The surface this binder came to cover on the chain-length determining protein was built from helices and neighbouring loops, with aromatic, aliphatic and charged side chains lying close together. None of these binders was ever made or assayed; both structures and binding effects were computed.

The target sequence: MNKEQIIADLNELFKQRKEFYAFFDAKIPKKEGLNIFDFEKLDDANLRDFHKLFHRYDYAIRKLLPRIYKAYDIDMDKDLSKDF

The starting binder, a 126-residue nanobody: QVQLVESGGGLVQPGGSLRLSCAASGFNFGLYAMNWVRQPPGKGLEWVSGISDDGFFATYADSVEGRFTIIRDNDKKMVYLQMTSLKTEDTAVYYCAKDPAFGPADEDELEDLDSEGQGTQVTVSS

The two are predicted to dock like this:
């Protein structure tokens, strides 16, 4: 797999991640005057658990990304899409 | 060139408030989670707070939860740490650090963070 194919796959991955957060943004209350989720105001235990699981999944991917960038000589700032 | 410039520190009495700022440049700021870490006098680095790349999810060390609020402004490429109810144990040099991933770190992930700036001194003295 060449560098261009990896970049395309990463851009698609980041686009999909943004759609998860759009879903959360639509459903999780925000702290007053801020754009930060307020889980204390969320009366949906399943959604709270889902966000927690997604955060753990997102973190696991985070640990992998630097290794991928190094393996394919990817510069996150220059090679990846800026508009997700 | 990545630059992170911290400011807003100072001398404050216990119970007081400060707002730290971090100005970012030289990288695609909106793609990175951002964190605050601190170095108390004579001690190693300690993770304080983190915020996701889009700003929706913030995390805090147990020692500061309820007293500190992390905020980001992606249009201005700024991260802030609003500190209230300050204690003498909050005395430290505070640094902002970019995270190579999209979600914030926590205390177990401090080693994955790089602080780039000179930091800003916060001194809480009775």
């Amino acid at each position: 797999m060449n560098k261009e194919q990896i970049i395309a796959d990463l851009n698609e991955l980041f686009k999909q991640r943004k759609e998860f957060y759009a879903f959360f943004d639509a459903k999780i209350p925000k702290k007053e005057g801020l754009n930060i989720f307020d889980f204390e105001k969320l009366d949906d235990a399943n959604l709270r658990d889902f966000h927690k699981l997604f955060h753990r999944y997102d973190y696991a991917i985070r640990k992998l990304l630097p290794r991928i960038y190094k393996a394919y000589d990817i510069d996150m700032d220059k090679d990846l899409s800026k508009d997700f | 060139q990545v630059q992170l410039v911290e400011s807003g520190g100072g001398l404050v009495q216990p119970g007081g408030s400060l707002r730290l700022s971090c100005a970012a440049s030289g990288f695609n700021f909106g793609l990175y989670a951002m964190n605050w870490v601190r170095q108390p006098p004579g001690k190693g680095l300690e993770w304080v707070s983190g915020i996701s790349d889009d700003g929706f999810f913030a995390t805090y060390a147990d020692s500061v939860e309820g007293r500190f609020t992390i905020i980001r402004d992606n249009d201005k490429k700024m991260v802030y740490l609003q500190m209230t109810s300050l204690k003498t144990e909050d005395t430290a040099v505070y640094y902002c650090a970019k995270d190579p991933a999209f979600g914030p770190a926590d205390e177990d992930e401090l080693e994955d963070l790089d602080s780039e700036g000179q930091g800003t001194q916060v001194t809480v003295s009775s």

Residues are numbered sequentially along each chain, without an antibody scheme. Each step applied one or two swaps to the template, meaning the best design so far. The starting nanobody had no reliable placement on the target.

## Step 1: L31Y/G55S

L31Y/G55S versus the template: the predicted advantage went to the template. The swaps put a larger, aromatic side chain in the first binding loop, CDR1, and replaced a flexible glycine in the second, CDR2. Neither design could be placed with confidence, so no contacts explained the loss. Both swaps were dropped.

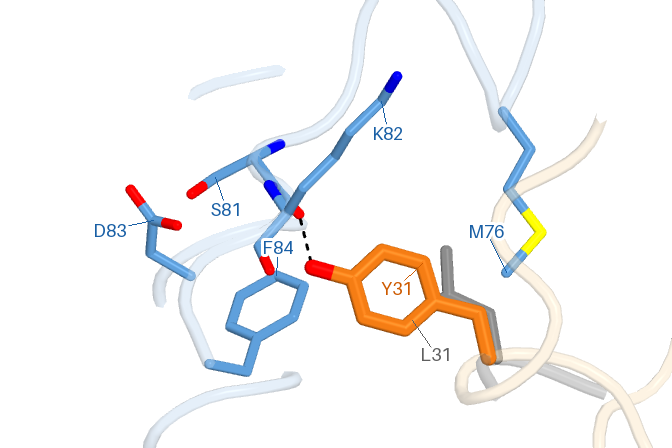
L31Y, with the old side chain gray, the new one orange, and target residues including Met76, Ser81 and Phe84 blue. Each close-up shows one of several predicted models, with close polar atoms joined by dashes; a bond that most other predictions lack is treated as absent in the text.

## Step 2: G103W

G103W, in the third binding loop, CDR3, was computed to be about equivalent to the template. The variant did have a defined pose, in which Trp103 lay against the target's Tyr21, His55, Asp58 and Arg62, hydrogen-bonding to Asp58 and, through its backbone, to Arg62. Plausible contacts alone did not amount to an improvement, and glycine stayed.

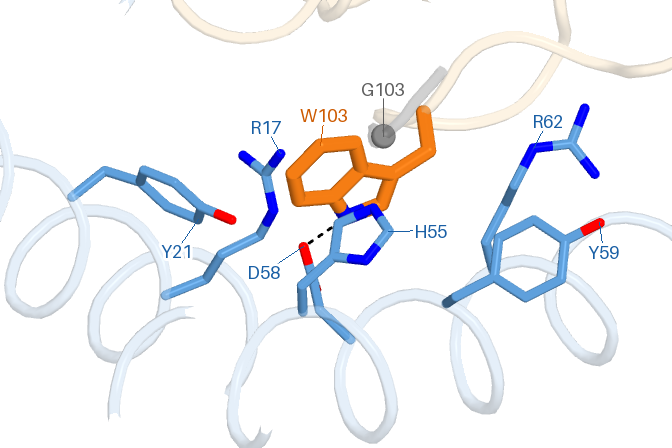
G103W beside target residues Tyr21, His55, Asp58 and Arg62.

## Step 3: L31F/F56A

The L31F/F56A variant was expected to bind about as well as the template. It added an aromatic ring to CDR1 and removed one from CDR2. Its placement remained uncertain, so the tie revealed little about either position, and the starting design continued as the template.

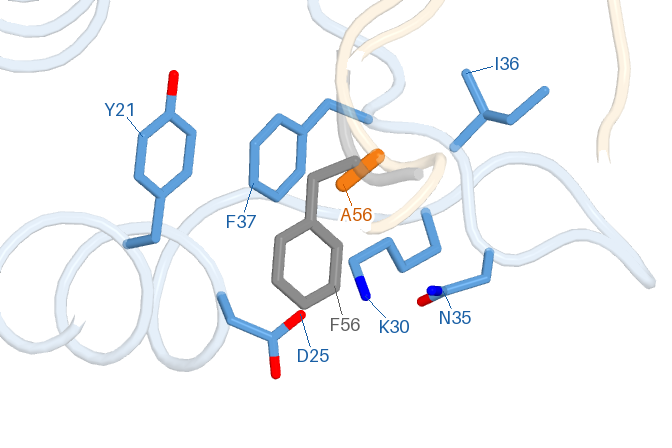
F56A near target residues Tyr21, Asp25 and Phe37.

## Step 4: F56Y/A101Q

With the template as the baseline, F56Y/A101Q raised predicted affinity. A defined pose emerged where there had been none. Tyr56 in CDR2 nestled among the target's Tyr21, Asp25, Lys30, Asn35 and Phe37, with a hydrogen bond to Asp25 and a backbone-to-backbone bond with Phe37. Gln101 in CDR3 met the target's Arg62 and Pro66, hydrogen-bonding to the arginine.

Tyrosine adds a hydroxyl to phenylalanine's ring, which plausibly suited a patch both aromatic and polar. The swaps came together, however, so neither could take sole credit. Both were carried forward.

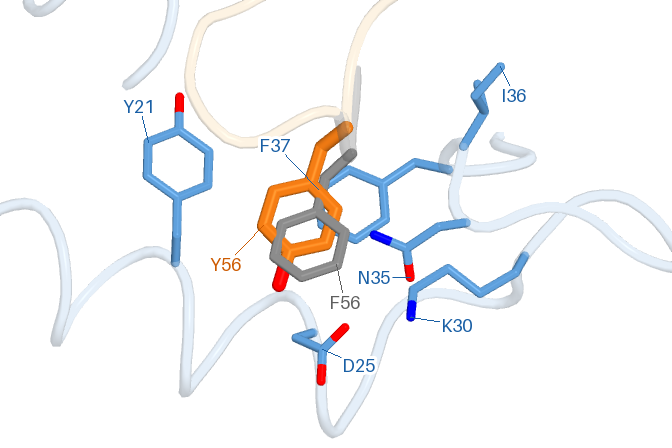
F56Y among target residues Tyr21, Asp25, Lys30, Asn35 and Phe37.

## Step 5: D54T

The binder was changed by D54T, and a large enhancement of modelled binding followed. Asp54 in CDR2 had formed a salt bridge with the target's Arg17; Thr54 instead rested against the target's Tyr21. In CDR1, Asn28 gained a hydrogen bond to the backbone of target Met76.

A salt bridge must repay the cost of stripping water from two charges, so a small neutral side chain against a ring may have been the better bargain. Thr54 joined the template.

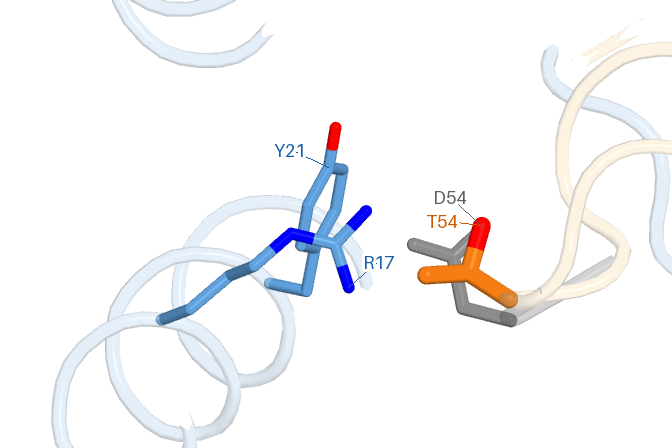
D54T beside target residues Arg17 and Tyr21.

## Step 6: L31I

L31I versus the template: a large predicted advantage to the template. Leu31 in CDR1 had reached a hydrophobic cluster of the target's Phe14, Met76, Leu80 and Phe84, while its backbone bonded to target Arg62. Ile31 kept only Met76 and Phe84, and the binder's Asn28 lost its bond to Met76. Isoleucine branches closer to the backbone than leucine, so shape probably mattered as much as greasiness. Leucine stayed.

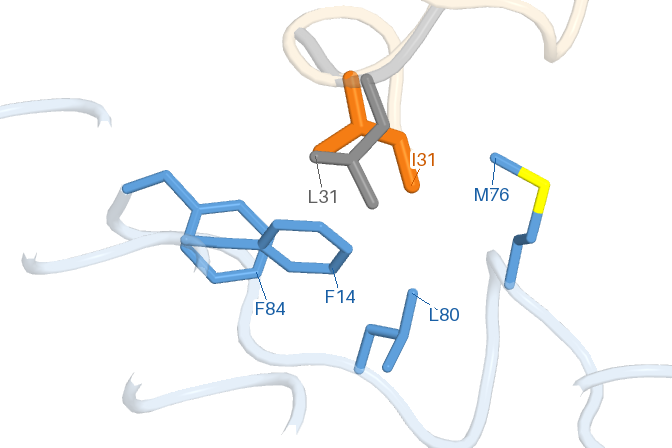
L31I with target residues Phe14, Met76, Leu80 and Phe84.

## Step 7: Y56V

Y56V came out far worse than the template in the calculations. Tyr56 had spanned the target patch around Tyr21, Asp25 and Phe37, whereas with valine the binder could no longer be placed reliably. A short side chain with neither ring nor hydroxyl apparently could not anchor CDR2, and the swap was discarded.

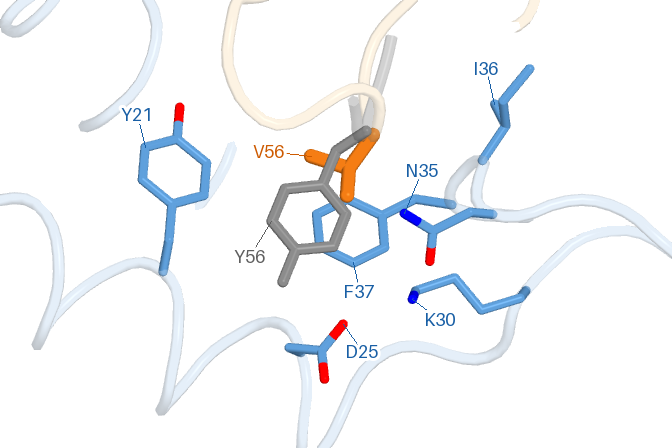
Y56V near target residues Tyr21, Asp25 and Phe37.

## Step 8: Y56H/F102D

The Y56H/F102D variant was expected to bind less tightly than the template. His56 preserved most of tyrosine's contacts, including the hydrogen bond to target Asp25, but lost target Lys30. In CDR3, Phe102 had leaned on the target's Arg62 and Lys63. Asp102 formed a salt bridge with Arg62, but left Lys63 and sat near the target's similarly charged Asp58. Lost packing or repulsion could have been responsible, and neither swap was kept.

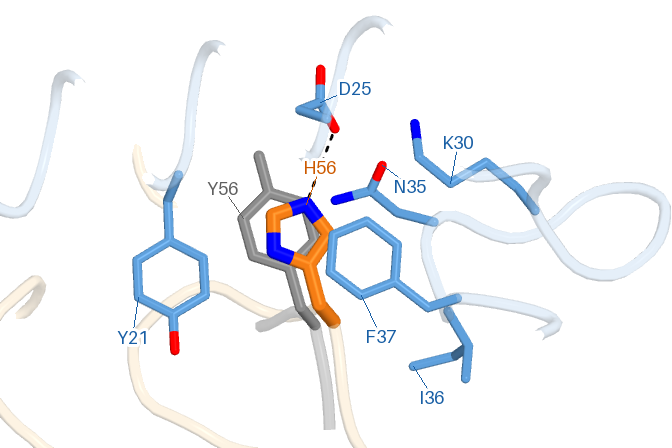
Y56H among target residues Tyr21, Asp25, Lys30 and Phe37.

## Step 9: F57Y

Relative to the template, F57Y raised predicted affinity. Phe57 in CDR2 had sat against the target's Phe37, Phe39, His51 and His55. Tyr57 retained those neighbours, added target Tyr21, and hydrogen-bonded to both Tyr21 and His51.

The binder gave up links to target Arg62, namely the Leu31 backbone bond and an Asp53 salt bridge. A hydroxyl with polar partners at the edge of an aromatic pocket seemingly outweighed those losses, and Tyr57 entered the template.

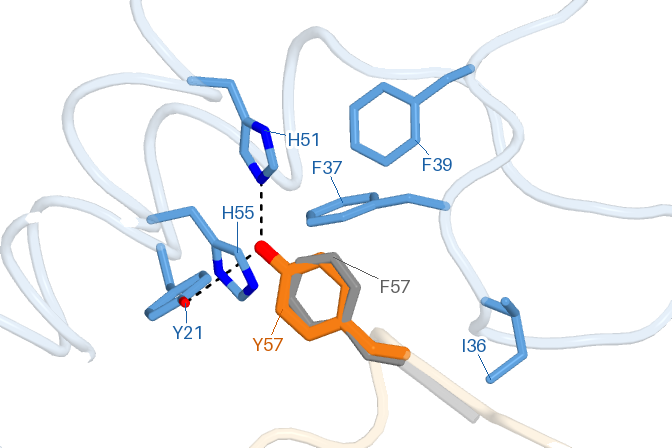
F57Y among target residues Tyr21, Phe37, Phe39, His51 and His55.

## Step 10: N28W

The swap N28W brought a large impairment of modelled binding. Asn28 in CDR1 had hydrogen-bonded to the target backbone at Met76 and Ser81, and through its own backbone to target Asp77. Trp28 lay instead on the target's Pro66, Tyr69 and Met76, and the binder shifted.

Asp53, Gln101 and Phe102 of the binder gained contacts, but Leu31 lost target Leu80 and Tyr32 lost target Asp77. The bulky ring probably displaced a closely fitted polar network. Asparagine stayed.

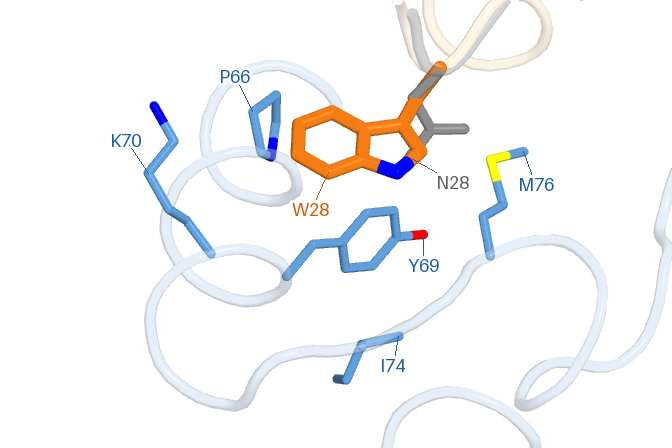
N28W near target residues Pro66, Tyr69 and Met76, with the old binder laid onto the new pose.

## Step 11: Y32F

Y32F versus the template: the prediction favored the template. Tyr32 in CDR1 had touched the target's Met76 and Asp77, hydrogen-bonding to the latter. Phe32 kept only Met76. Although the binder's Asp53 regained its salt bridge with target Arg62, the hydroxyl appeared to be worth more, and tyrosine was retained.

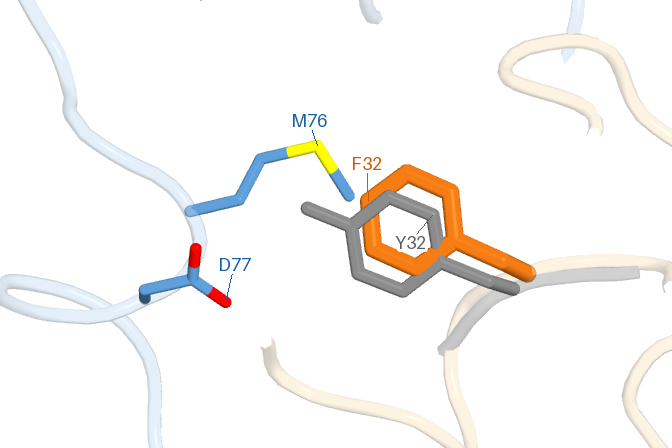
Y32F beside target residues Met76 and Asp77.

## Step 12: F27Y/G55I

F27Y/G55I was computed to be far worse than the template. Binder position 27 only grazed target Asp77 with either ring. Gly55 had brushed the target's Asn35 and Ile36, whereas Ile55 pressed against Asn35.

CDR3 gained contacts, but the binder's Asn28, Leu31 and Tyr56 lost links to the target's Met76, Phe14 and Lys30, respectively. Replacing glycine may have strained CDR2, though the paired swaps left the cause open. Both were dropped.

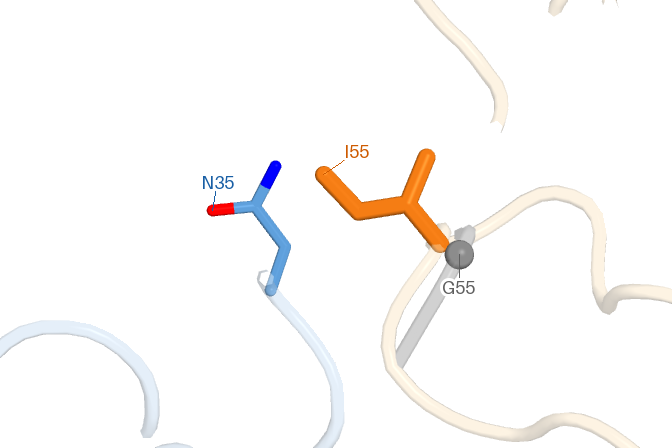
G55I beside target residue Asn35.

## Step 13: Y56R

The Y56R variant was expected to bind much less tightly than the template. Arg56 formed a salt bridge with target Asp25 and held on to Phe37, but lacked tyrosine's contacts with the target's Tyr21, Lys30 and Asn35. Complementary charge seemed a poor substitute for broad ring packing, and the template stood.

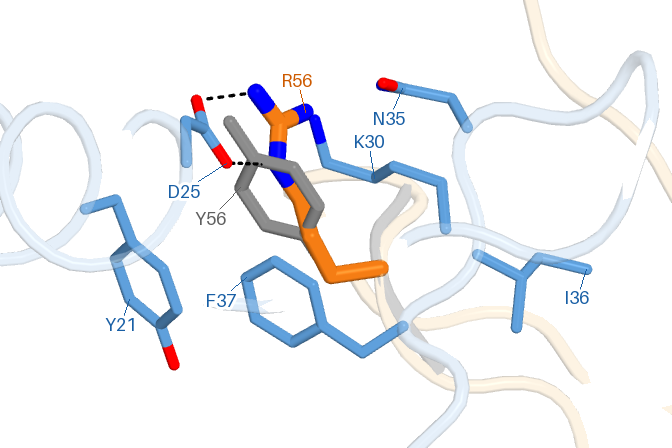
Y56R near target residues Tyr21, Asp25 and Phe37.

## Step 14: T54S/F102G

With the template as the baseline, T54S/F102G lowered predicted affinity. Thr54 had rested on target Tyr21, while Ser54 merely skimmed target Asn35. Phe102 had contacted target Lys63, while Gly102 scarcely reached target Arg62. Both swaps removed nonpolar surface, so either could have contributed, and neither was adopted.

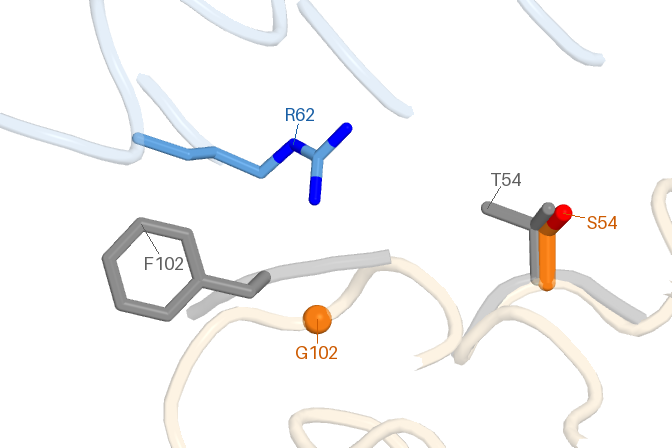
T54S/F102G with target residue Arg62, the old binder laid onto the new pose.

## Step 15: Q101W/F102D

The binder was changed by Q101W/F102D, with essentially no net effect on modelled binding. Trp101 exchanged glutamine's contact, by now with target Met76, for the target's Lys63 and Pro66. Asp102 gave up phenylalanine's contact with Lys63 and only brushed target Tyr59. The binder's Leu31 and Asp53 regained their links to target Arg62. Gains and losses may have cancelled, or this part of CDR3 may have been tolerant. The template was unchanged.

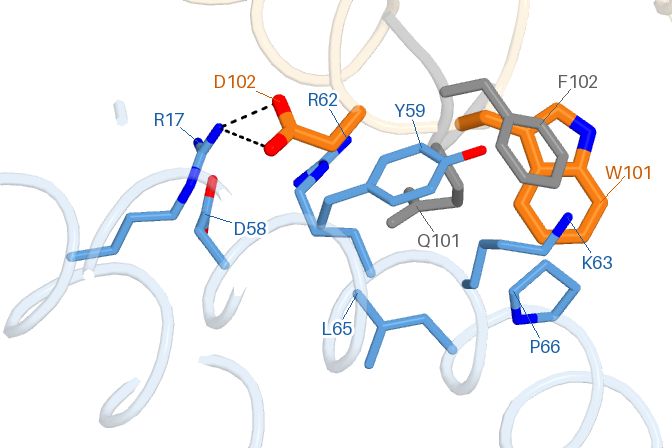
Q101W/F102D near target residues Tyr59, Arg62, Lys63 and Pro66.

## Step 16: Y56N

Y56N versus the template: the template led by a wide predicted margin. Asn56 hydrogen-bonded to target Asn35 and kept Phe37, but lost the target's Tyr21, Asp25 and Lys30. The binder's Glu109 gained a bond to target Tyr59, while Asn28 and Leu31 in CDR1 shed contacts. New hydrogen bonds apparently could not make up for the missing ring, so tyrosine remained.

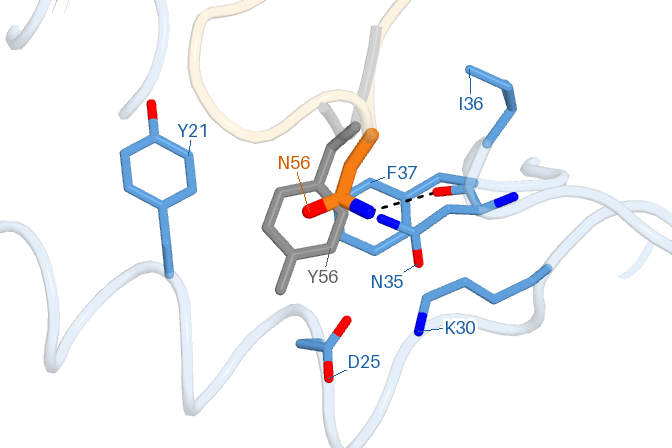
Y56N among target residues Tyr21, Asp25, Asn35 and Phe37.

## Step 17: Y56L

Y56L was calculated to be far worse than the template. Leu56 preserved much of tyrosine's packing and the backbone bond with target Phe37, yet lost target Tyr21 and the hydrogen bond to target Asp25. The binder's Phe102 picked up target Arg17, and Asn28 lost its bond to target Met76. Hydrophobic bulk alone seemed insufficient, and the swap was set aside.

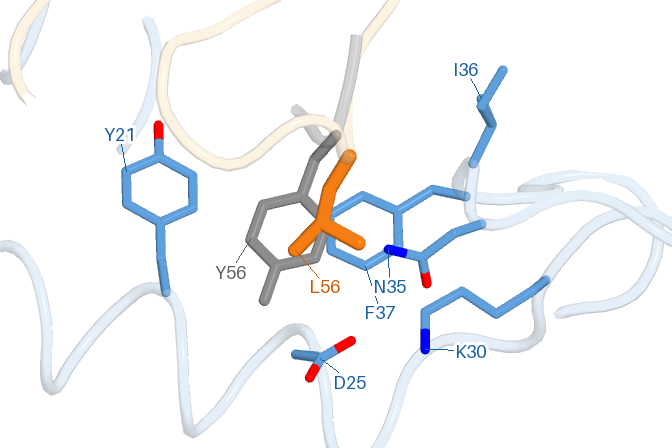
Y56L among target residues Tyr21, Asp25, Lys30 and Phe37.

## Step 18: Y56E

The Y56E variant was expected to bind far less tightly than the template. Glu56 made a salt bridge with target Lys30, but lost the target's Tyr21 and Asn35 and put a negative charge beside Asp25, tyrosine's hydrogen-bond partner. The binder's Glu109 gained a bond to target Tyr59, while Asn28 and Leu31 again lost contacts. Repulsion probably compounded the loss of the ring, and Tyr56 stayed.

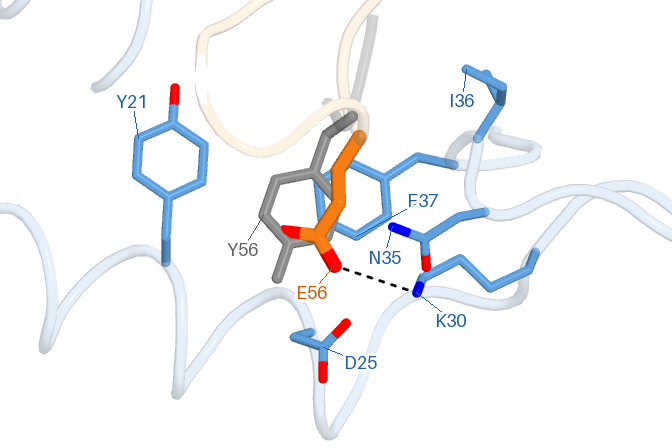
Y56E near target residues Tyr21, Asp25 and Lys30.

## What the predictions favored

The best design was the template established in step 9. It carried D54T/F56Y/F57Y/A101Q, had a confidently modelled interface, and was predicted to bind far better than the start.

Its sequence: QVQLVESGGGLVQPGGSLRLSCAASGFNFGLYAMNWVRQPPGKGLEWVSGISDTGYYATYADSVEGRFTIIRDNDKKMVYLQMTSLKTEDTAVYYCAKDPQFGPADEDELEDLDSEGQGTQVTVSS

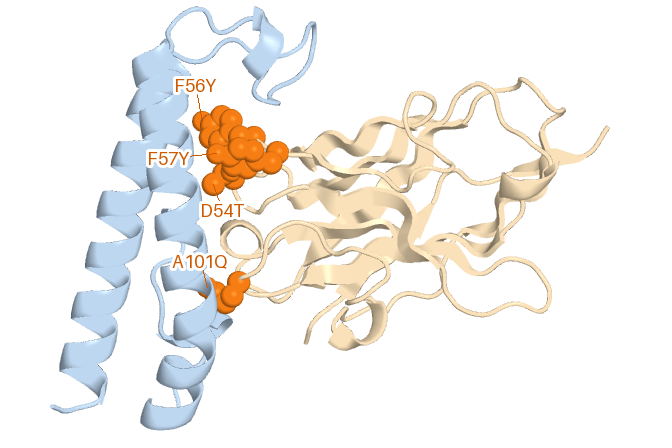
The final complex, with the target pale blue, the binder pale orange, and side chains that differ from the start as orange spheres.

The predictions favored an interface carried by CDR2 and CDR1. In CDR2, that meant rings that also hydrogen-bond: Tyr56 against the target's Tyr21, Asp25 and Phe37, and Tyr57 in the pocket around target His51. Neutral Thr54 was preferred to aspartate, and all three of these binder residues converged on target Tyr21. Around them, the binder's Asp53 paired with target Arg17, Ala58 met target Ile36, and framework residues Thr69 and Ile71 covered target Leu34, though none of these was varied.

In CDR1, the predictions favored a compact, polar Asn28 to bond with the target backbone, Leu31 to fill the hydrophobic cluster, and Tyr32 to offer a hydroxyl to target Asp77. Preferences at binder positions 101 and 102 were less clear, since neither was changed alone.

The swaps to avoid were a bulky ring at 28, early branching at 31, hydroxyl removal at 32, and small, aliphatic or charged replacements for Tyr56, even those that gained a salt bridge. Keeping Gly55 also looked prudent, although that evidence came only from paired swaps.